# Side-chain changes in a minibinder against an L,D-TPase domain

The target is an L,D-TPase catalytic domain-containing protein from Pseudonocardiaceae.

Target sequence: MSSIRARASAVTALAMTAFGLVATPALASAARTPCDTAARACVDLNTQQAWLQHNGIIDYGPVPVRTGRPEAPTDPGTFRVTFKDLHHVSTIFNNAPMPYSVFFNGGDAFHEGSLTDPSHGCVHLSTAAAQTFFSTLQPSDEVQVVTG

Starting minibinder sequence: DLADALAALMGQYSPTELYEAMKELVKRRGIKGKISDEAQDKILRAFLKENGISKKNMPALKEFFIQFLKARQSRP

Predicted complex (target, then binder):
């Protein structure tokens, strides 16, 4: 004779309420380039990146670039594509190959080249990016080179 | 301006065709370095005649040729 009342302690299960992620629609900027909407090609010297865009909408990129060394910098500014040469060689640089060249500022072009070694003023691209820039850019297209 | 010059030339010729024709022109004439403005004008007048390009397009063609000559000094 002695009833020991064992009170069952209710273990309160902490229901982790999944905070509903309200997916704010990513603003359709999908990141804007640092260039004006008039630019067909955009180069950022600070980030060493480039894009193709049309009316401010990113068509391609960011892709890595390698621009001019301090002694031969890639000039910032607004330029236009002058011409394209699939198999260009630089005669003053010992016939250095410049595959997929898209010229925009005198002797400076986008072309396939090293992404680790600085250029003499050109914008080096990977092979895939150089092919895409070459096939997309047309003479008179605007090229902007910006400092961020 | 260069954009207007390119637009005028693109109405008659593709920029690629014009570029390749200028490569052949400098090769044919043995041009390896700088040439005087007078020599440029003479060469380009002959080029206009050979290719049926209107003389009104001489300023556009000269600007394109100056950019072509600069690209021969390309900085890889």
């Amino acid at each position: 004779m002695s009833s020991i009342r064992a009170r069952a302690s209710a273990v309160t299960a902490l229901a982790m309420t999944a905070f509903g992620l309200v997916a704010t629609p990513a603003l359709a900027s999908a990141a804007r380039t640092p260039c004006d909407t008039a630019a067909r090609a955009c180069v950022d010297l600070n980030t060493q990146q480039a894009w193709l865009q049309h009316n401010g909408i990113i068509d391609y990129g960011p892709v890595p670039v390698r621009t001019g060394r301090p002694e031969a910098p890639t000039d910032p500014g607004t330029f236009r594509v002058t011409f394209k040469d699939l198999h260009h060689v630089s005669t003053i640089f010992n016939n250095a190959p410049m595959p997929y060249s898209v010229f925009f500022n005198g002797g400076d072009a986008f072309h396939e080249g090293s992404l680790t070694d600085p250029s003499h003023g050109c914008v080096h691209l990977s092979t895939a990016a150089a092919q895409t820039f070459f096939s997309t850019l047309q003479p008179s297209d605007e090229v902007q080179v910006v400092t961020g | 301006d260069l954009a207007d010059a390119l637009a005028a030339l693109m109405g008659q010729y593709s920029p690629t065709e014009l570029y390749e024709a200028m490569k052949e022109l400098v090769k044919r004439r043995g041009i390896k370095g700088k040439i005087s403005d007078e020599a440029q004008d003479k060469i380009l007048r002959a080029f206009l005649k050979e290719n049926g390009i209107s003389k009104k397009n001489m300023p556009a063609l000269k600007e394109f040729f100056i950019q072509f000559l600069k690209a021969r000094q390309s900085r890889p």

All structures and binding effects described here are computed predictions, and none has been tested experimentally.

## The binder's N-terminus and target Arg80

Grafting Ala3Ser onto the starting design, which serves as the first parent sequence, is predicted to improve its grip on the target. In the binder's N-terminal loop, Ala3 rests against target Arg80, whereas the more polar serine only grazes it and binder Ala7 makes contact instead. Near the other end of the binder, Arg75 gains packing on target Phe93 but loses hydrogen bonds to the backbone of target Pro73, Gly107 and Cys122. This mixed exchange does not clearly explain the gain. Ser3 is carried forward.

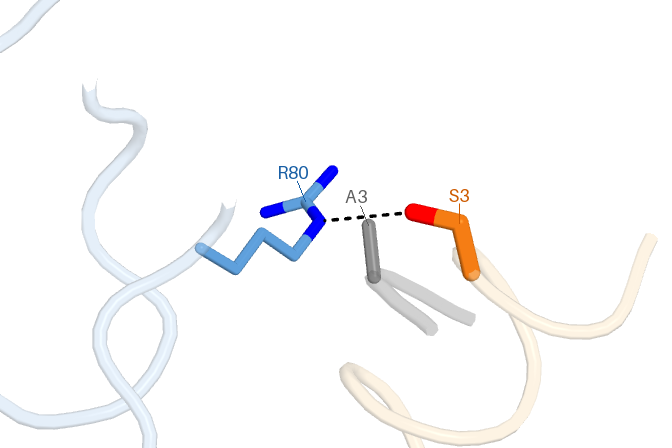
Ala3Ser near target Arg80, with the old binder laid onto the new pose, the old side chain in gray, the new one in orange and target residues in blue. These views use one predicted model apiece and draw its polar contacts as dashes; the text follows the consensus of the predictions, so the two can differ.

With Ala7Leu in place, modeled binding is stronger than for the parent sequence. Both side chains reach from the binder's helix 1 to target Arg80, but leucine offers more nonpolar surface to the arginine's hydrocarbon stem, a plausible source of the gain. Binder Leu2 also settles against target Arg80 and Thr82, and binder Lys23 forms a salt bridge with target Asp85. Leu7 joins the parent sequence.

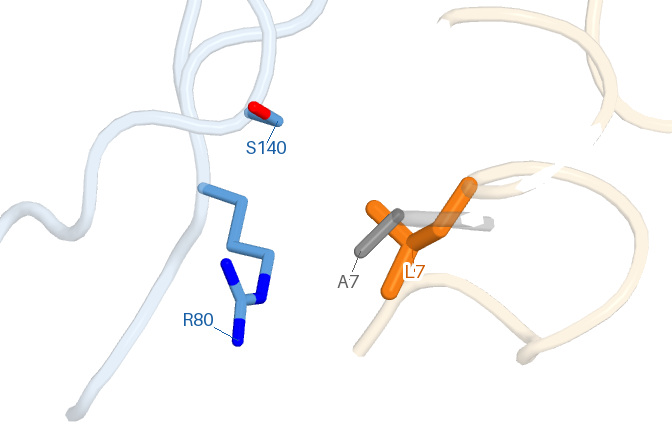
Ala7Leu with target Arg80 and Ser140.

## Helix 2 and the strand around target Phe83

Versus the parent sequence, Tyr19Trp is predicted to bind far worse. Tyr19, in the binder's helix 2, lies against target Phe83 and Asp85 and hydrogen-bonds to target Asp85 and His88. The tryptophan variant has no reliable placement on the target, so its contacts cannot be read. The larger double ring may simply not fit here. Tyr19 stays.

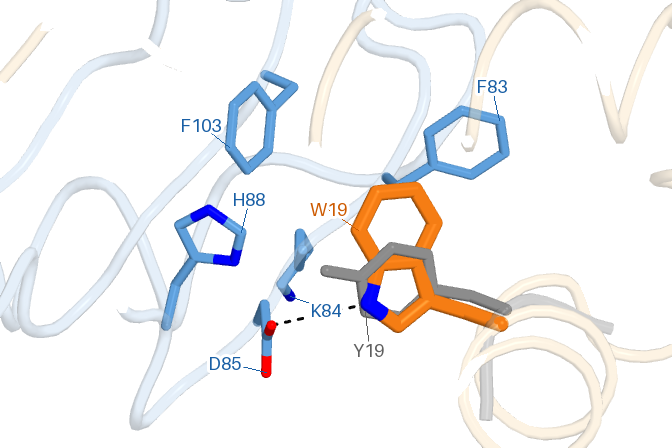
Tyr19Trp with target Phe83, Lys84, Asp85, His88 and Phe103.

Grafting Pro15Lys onto the parent sequence greatly loosens its predicted grip. Binder Pro15, also in helix 2, sits against target Pro139, pairing two compact nonpolar rings. With lysine, the modeled binding position becomes uncertain. A long, charged side chain probably suits this contact poorly, and proline's rigidity may also help shape the helix end. Pro15 is retained.

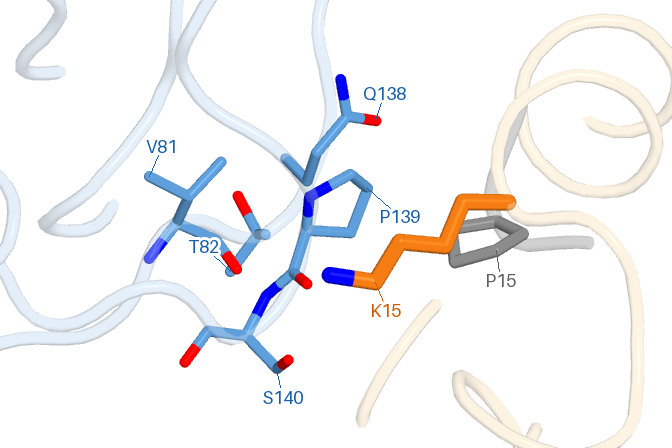
Pro15Lys laid onto the earlier design's pose, with target Val81, Thr82, Gln138, Pro139 and Ser140.

With Tyr19Ile + Ala71Met in place, binding is expected to be weaker than for the parent sequence. Ile19 still touches target Phe83 but has no polar group to maintain tyrosine's hydrogen bonds. In the binder's helix 4, Ala71 nestles against target Phe83 and Phe103, and its backbone hydrogen-bonds to target His88. Methionine keeps the aromatic contacts but replaces that bond with packing.

Binder Leu7, Met10 and Gln67 also lose contact with target Arg80, Ser140 and Thr82, respectively. The longer methionine may push the binder out of position, but the effects of the two substitutions cannot be separated. Neither is kept.

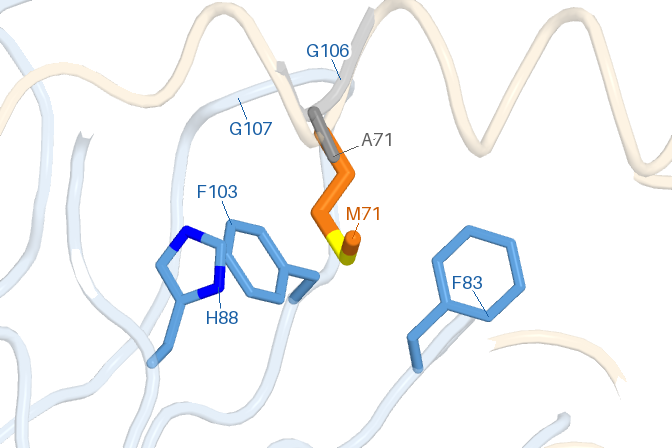
Ala71Met with target Phe83, His88, Phe103, Gly106 and Gly107, with the old binder laid onto the new pose.

## Helices 1 and 4 and their surroundings

Versus the parent sequence, Arg72Tyr binds far worse in the prediction. Binder Arg72, near the end of helix 4, hydrogen-bonds to target Thr91 through its backbone, and the tyrosine variant finds no convincing pose. Tyrosine could in principle make the same backbone bond, so that contact does not explain the loss. Arg72 remains.

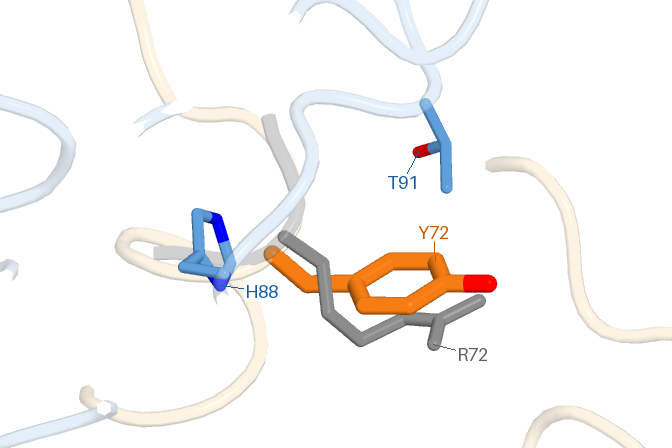
Arg72Tyr with target His88 and Thr91.

Grafting Gly11Lys onto the parent sequence improves its computed grip. Neither residue at this position in the binder's helix 1 makes lasting contact with the target. Lysine favors a helix much more than the flexible glycine does, so it may steady the segment carrying binder Leu7 and Met10. Lys11 is adopted.

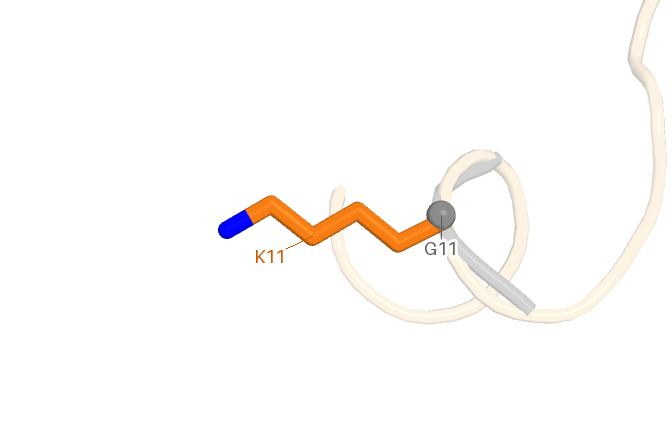
Gly11Lys, with no target residue close enough to be drawn.

With Arg72Leu in place, predicted binding is much weaker than for the parent sequence. The binder's backbone at position 72 stays hydrogen-bonded to target Thr91, although the bond between the two backbones disappears. Binder Pro15 gains contact with target Phe83, and binder Thr16 and Gln67 bond to the backbone of target Lys84 and Gly106, respectively. Meanwhile, binder Leu7 leaves target Arg80, and binder Leu2 and Met10 leave target Thr82. The binder appears to shift at the expense of its N-terminal packing. The parent sequence is unchanged.

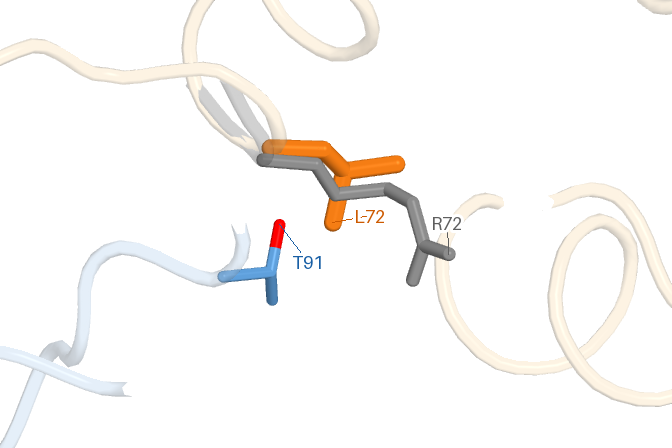
Arg72Leu with target Thr91.

Versus the parent sequence, Gln67Trp + Ala71Ile is expected to bind far worse. In the binder's helix 4, Gln67 lies on target Thr82 and Phe83, while Ala71 meets target Phe83 and Phe103. The variant cannot be placed with confidence. Both substitutions add bulk to a closely packed helix face, so crowding is a reasonable inference, though either could be responsible. Both are discarded.

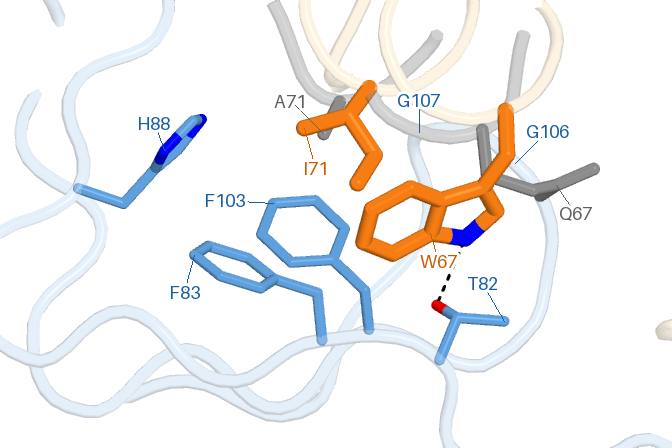
Gln67Trp + Ala71Ile with target Thr82, Phe83, His88, Phe103, Gly106 and Gly107.

## The binder's C-terminal end and the target's loops

Grafting Lys70Ser + Arg75Ala onto the parent sequence sharply loosens its modeled grip. Ser70, in the binder's helix 4, touches target Gly106 just as lysine does. In the binder's tail, Ala75 preserves the packing on target Phe93 and His120, but loses arginine's salt bridge to target Asp108 and its hydrogen bond to the His120 backbone.

The salt bridge between binder Lys23 and target Asp85 also disappears, as does the contact between binder Met10 and target Thr82. New contacts from binder Gln67 and Phe68 apparently do not compensate. The lost polar interactions may matter, but neither substitution is tested alone. Lys70 and Arg75 stay.

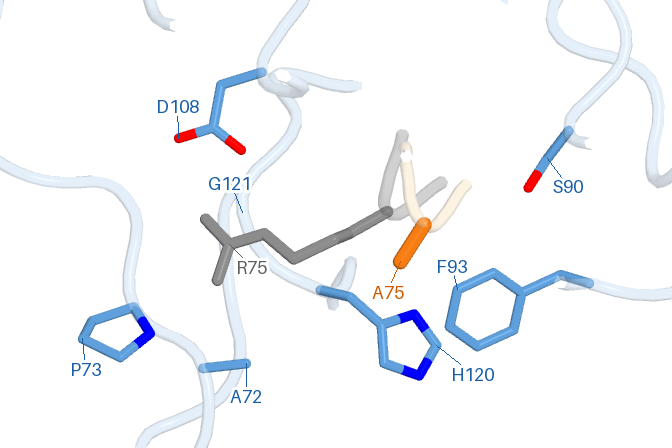
Arg75Ala with target Ala72, Pro73, Ser90, Phe93, Asp108, His120 and Gly121.

With Pro76Gln in place, computed binding is weaker than for the parent sequence. The binder's terminal proline tucks against target Ser90, Phe93 and Met98, with its backbone hydrogen-bonded to target His120. Glutamine loses the Ser90 contact and part of the bonding to His120. Binder Arg75 gains bonds to the backbone of target Pro73 and Gly107 but comes off target Phe93. A rigid, nonpolar ring seems to suit this largely hydrophobic spot better than a flexible amide. Pro76 is retained.

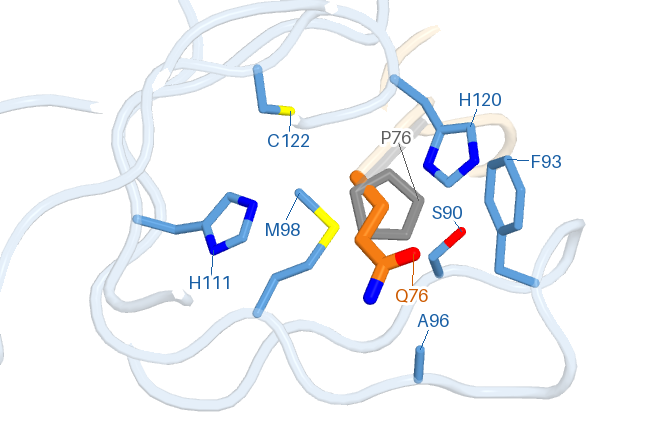
Pro76Gln with target Ser90, Phe93, Ala96, Met98, His111, His120 and Cys122.

Versus the parent sequence, Ser74Ala is predicted to bind better. Alanine gives up serine's hydrogen bond to target His88, while keeping the backbone bond to target Ser90 and the packing on target Met98, Phe103 and Gly107. Binder Gln67 gains a bond to the backbone of target Gly106, and binder Arg75 loses its salt bridge to target Asp108.

Burying a hydroxyl means stripping away its water, a cost that a hydrogen bond does not always repay. A plain methyl group may therefore suit this part of the binder's tail better. Ala74 enters the parent sequence.

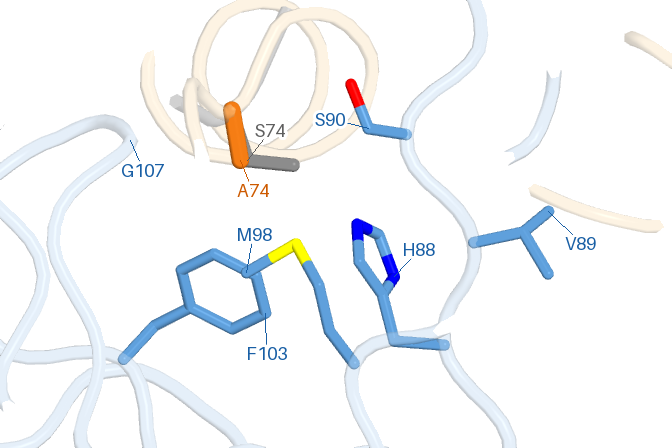
Ser74Ala with target His88, Val89, Ser90, Met98, Phe103 and Gly107.

## Helix 2, the following loop and target Thr91

Grafting Thr16Asn + Arg72Leu onto the parent sequence loosens its predicted grip. In the binder's helix 2, Thr16 has no persistent target contact, whereas the asparagine amide hydrogen-bonds to the backbone of target Lys84. Leu72 keeps arginine's backbone bonds to target Thr91 and adds packing there. Binder Tyr19 now presses on target His88, and binder Leu2, Leu7 and Met10 again lose contacts with target Arg80 or Thr82. That loss may outweigh the local gains. The pair is not kept.

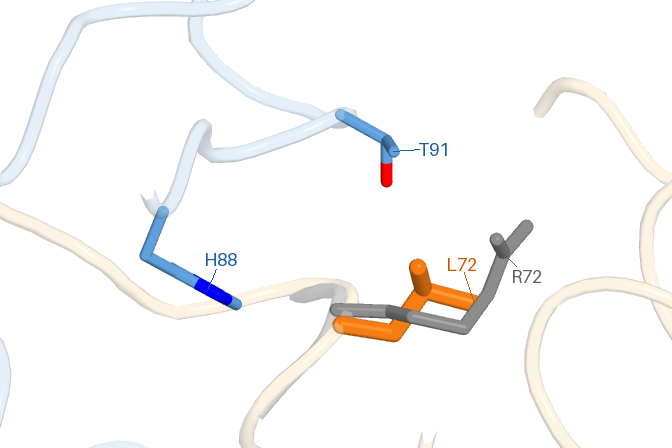
Arg72Leu, from the Thr16Asn + Arg72Leu variant, with target His88 and Thr91.

With Arg72Leu alone on this same parent sequence, modeled binding is much weaker. Leucine again keeps the backbone bonds and packs on target Thr91, binder Tyr19 leans on target His88, and the same N-terminal contacts vanish. Binder Thr16 now reaches the backbone of target Lys84 too. Because the penalty is smaller with Asn16, asparagine appears to soften it, perhaps by making that bond with better geometry. Arg72 stays in the parent sequence.

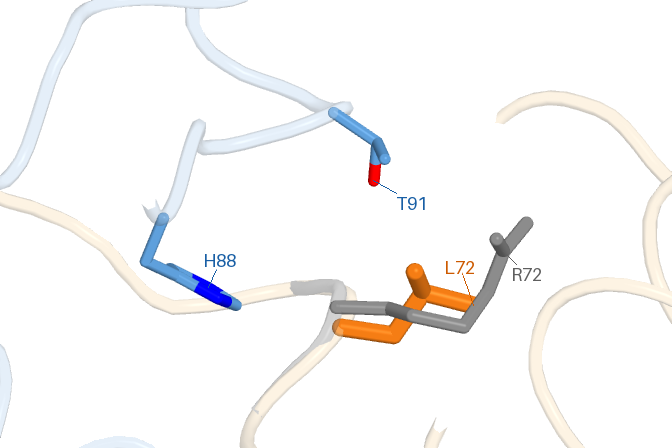
Arg72Leu as a single substitution, with target His88 and Thr91.

Versus the parent sequence, Glu24Lys + Lys34Leu binds better in the prediction. Binder position 24 lies in helix 2 and position 34 in a loop, and neither consistently touches the target before or after the change. The new contact is elsewhere, between binder Arg75 and target Ile92. Altered charge distribution or loop shape could contribute, but the contacts neither explain the gain nor assign it to one substitution. Both are carried forward.

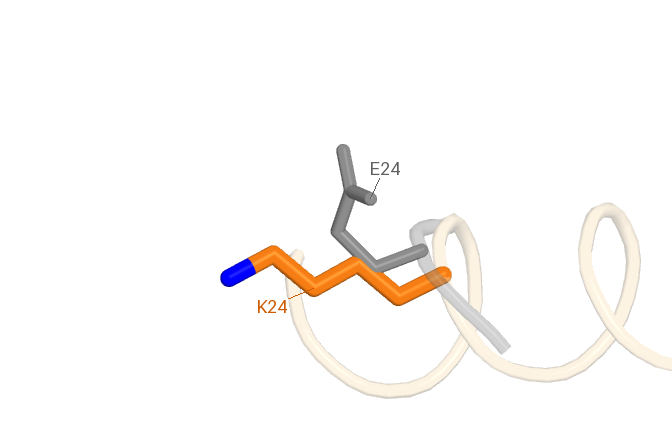
Glu24Lys, with no target residue close enough to be drawn.

Grafting Thr16Asn + Tyr19Ala + Arg72Leu onto the parent sequence improves its predicted grip. Asn16 adds its bond to the backbone of target Lys84, and Leu72 preserves the backbone bonds to target Thr91. Ala19 still touches target Phe83 but gives up tyrosine's interactions with target Asp85 and His88. The backbone of binder Lys32 gains a bond to target Thr91, while binder Gln67 and Arg75 lose contact with target Phe83 and Ile92, respectively.

This time the N-terminal packing survives. Removing the tyrosine ring may let helix 2 settle closer without lifting helix 1 away. However, Tyr19Ala is never tested alone, and the parent sequence now also carries Lys24 and Leu34, so the credit belongs to the combination. All three substitutions are kept.

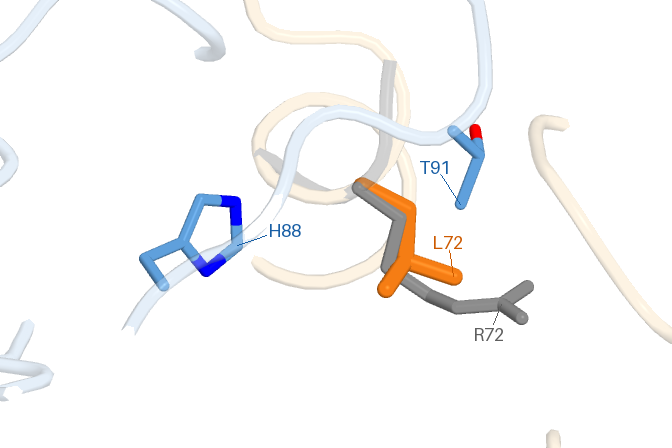
Arg72Leu, from the Thr16Asn + Tyr19Ala + Arg72Leu variant, with target His88 and Thr91.

## What the predictions favor at this interface

The best design overall carries Ala3Ser, Ala7Leu, Gly11Lys, Thr16Asn, Tyr19Ala, Glu24Lys, Lys34Leu, Arg72Leu and Ser74Ala. It is predicted to bind far better than the starting design, with a confidently modeled interface.

Final minibinder sequence: DLSDALLALMKQYSPNELAEAMKKLVKRRGIKGLISDEAQDKILRAFLKENGISKKNMPALKEFFIQFLKALQARP

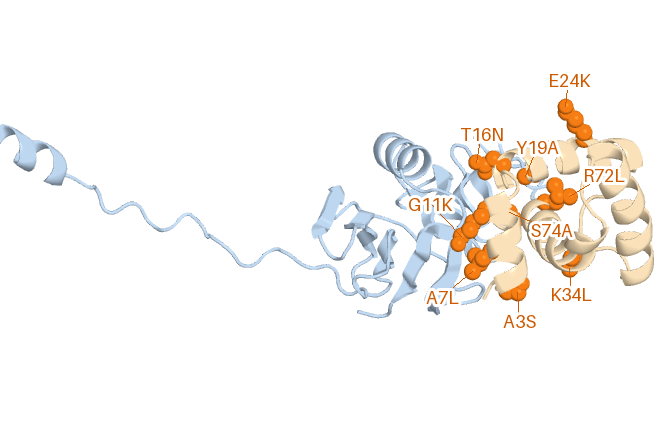
The whole final complex, with the target in pale blue, the binder in pale orange and side chains that differ from the start as orange spheres.

Along the target's strands, the predictions favor nonpolar cover. Binder Leu2, Leu7 and Met10 lie over target Arg80 and Thr82, and binder Pro15 meets target Pro139. Target Phe83 is surrounded by binder Ala19, Phe64, Phe68 and Ala71. Beside this patch, binder Asn16 supplies an amide to the backbone of target Lys84, and binder Lys23 a positive charge to target Asp85.

Among the target's loops, the models favor a compact binder tail, with Ala74 against target Met98 and Phe103, Arg75 bonded to the backbone of target His120, and Pro76 against target Phe93 and Met98. Away from the interface, they favor the helix-forming Lys11.

The predictions argue against tryptophan at binder position 19, against combinations that enlarge Ala71 or strip back Lys70 and Arg75, and against long polar replacements for Pro15 or Pro76. At position 72 they disfavor tyrosine, and favor leucine only alongside Asn16 and Ala19. Above all, they disfavor new contacts that come at the cost of packing on target Arg80 and Thr82.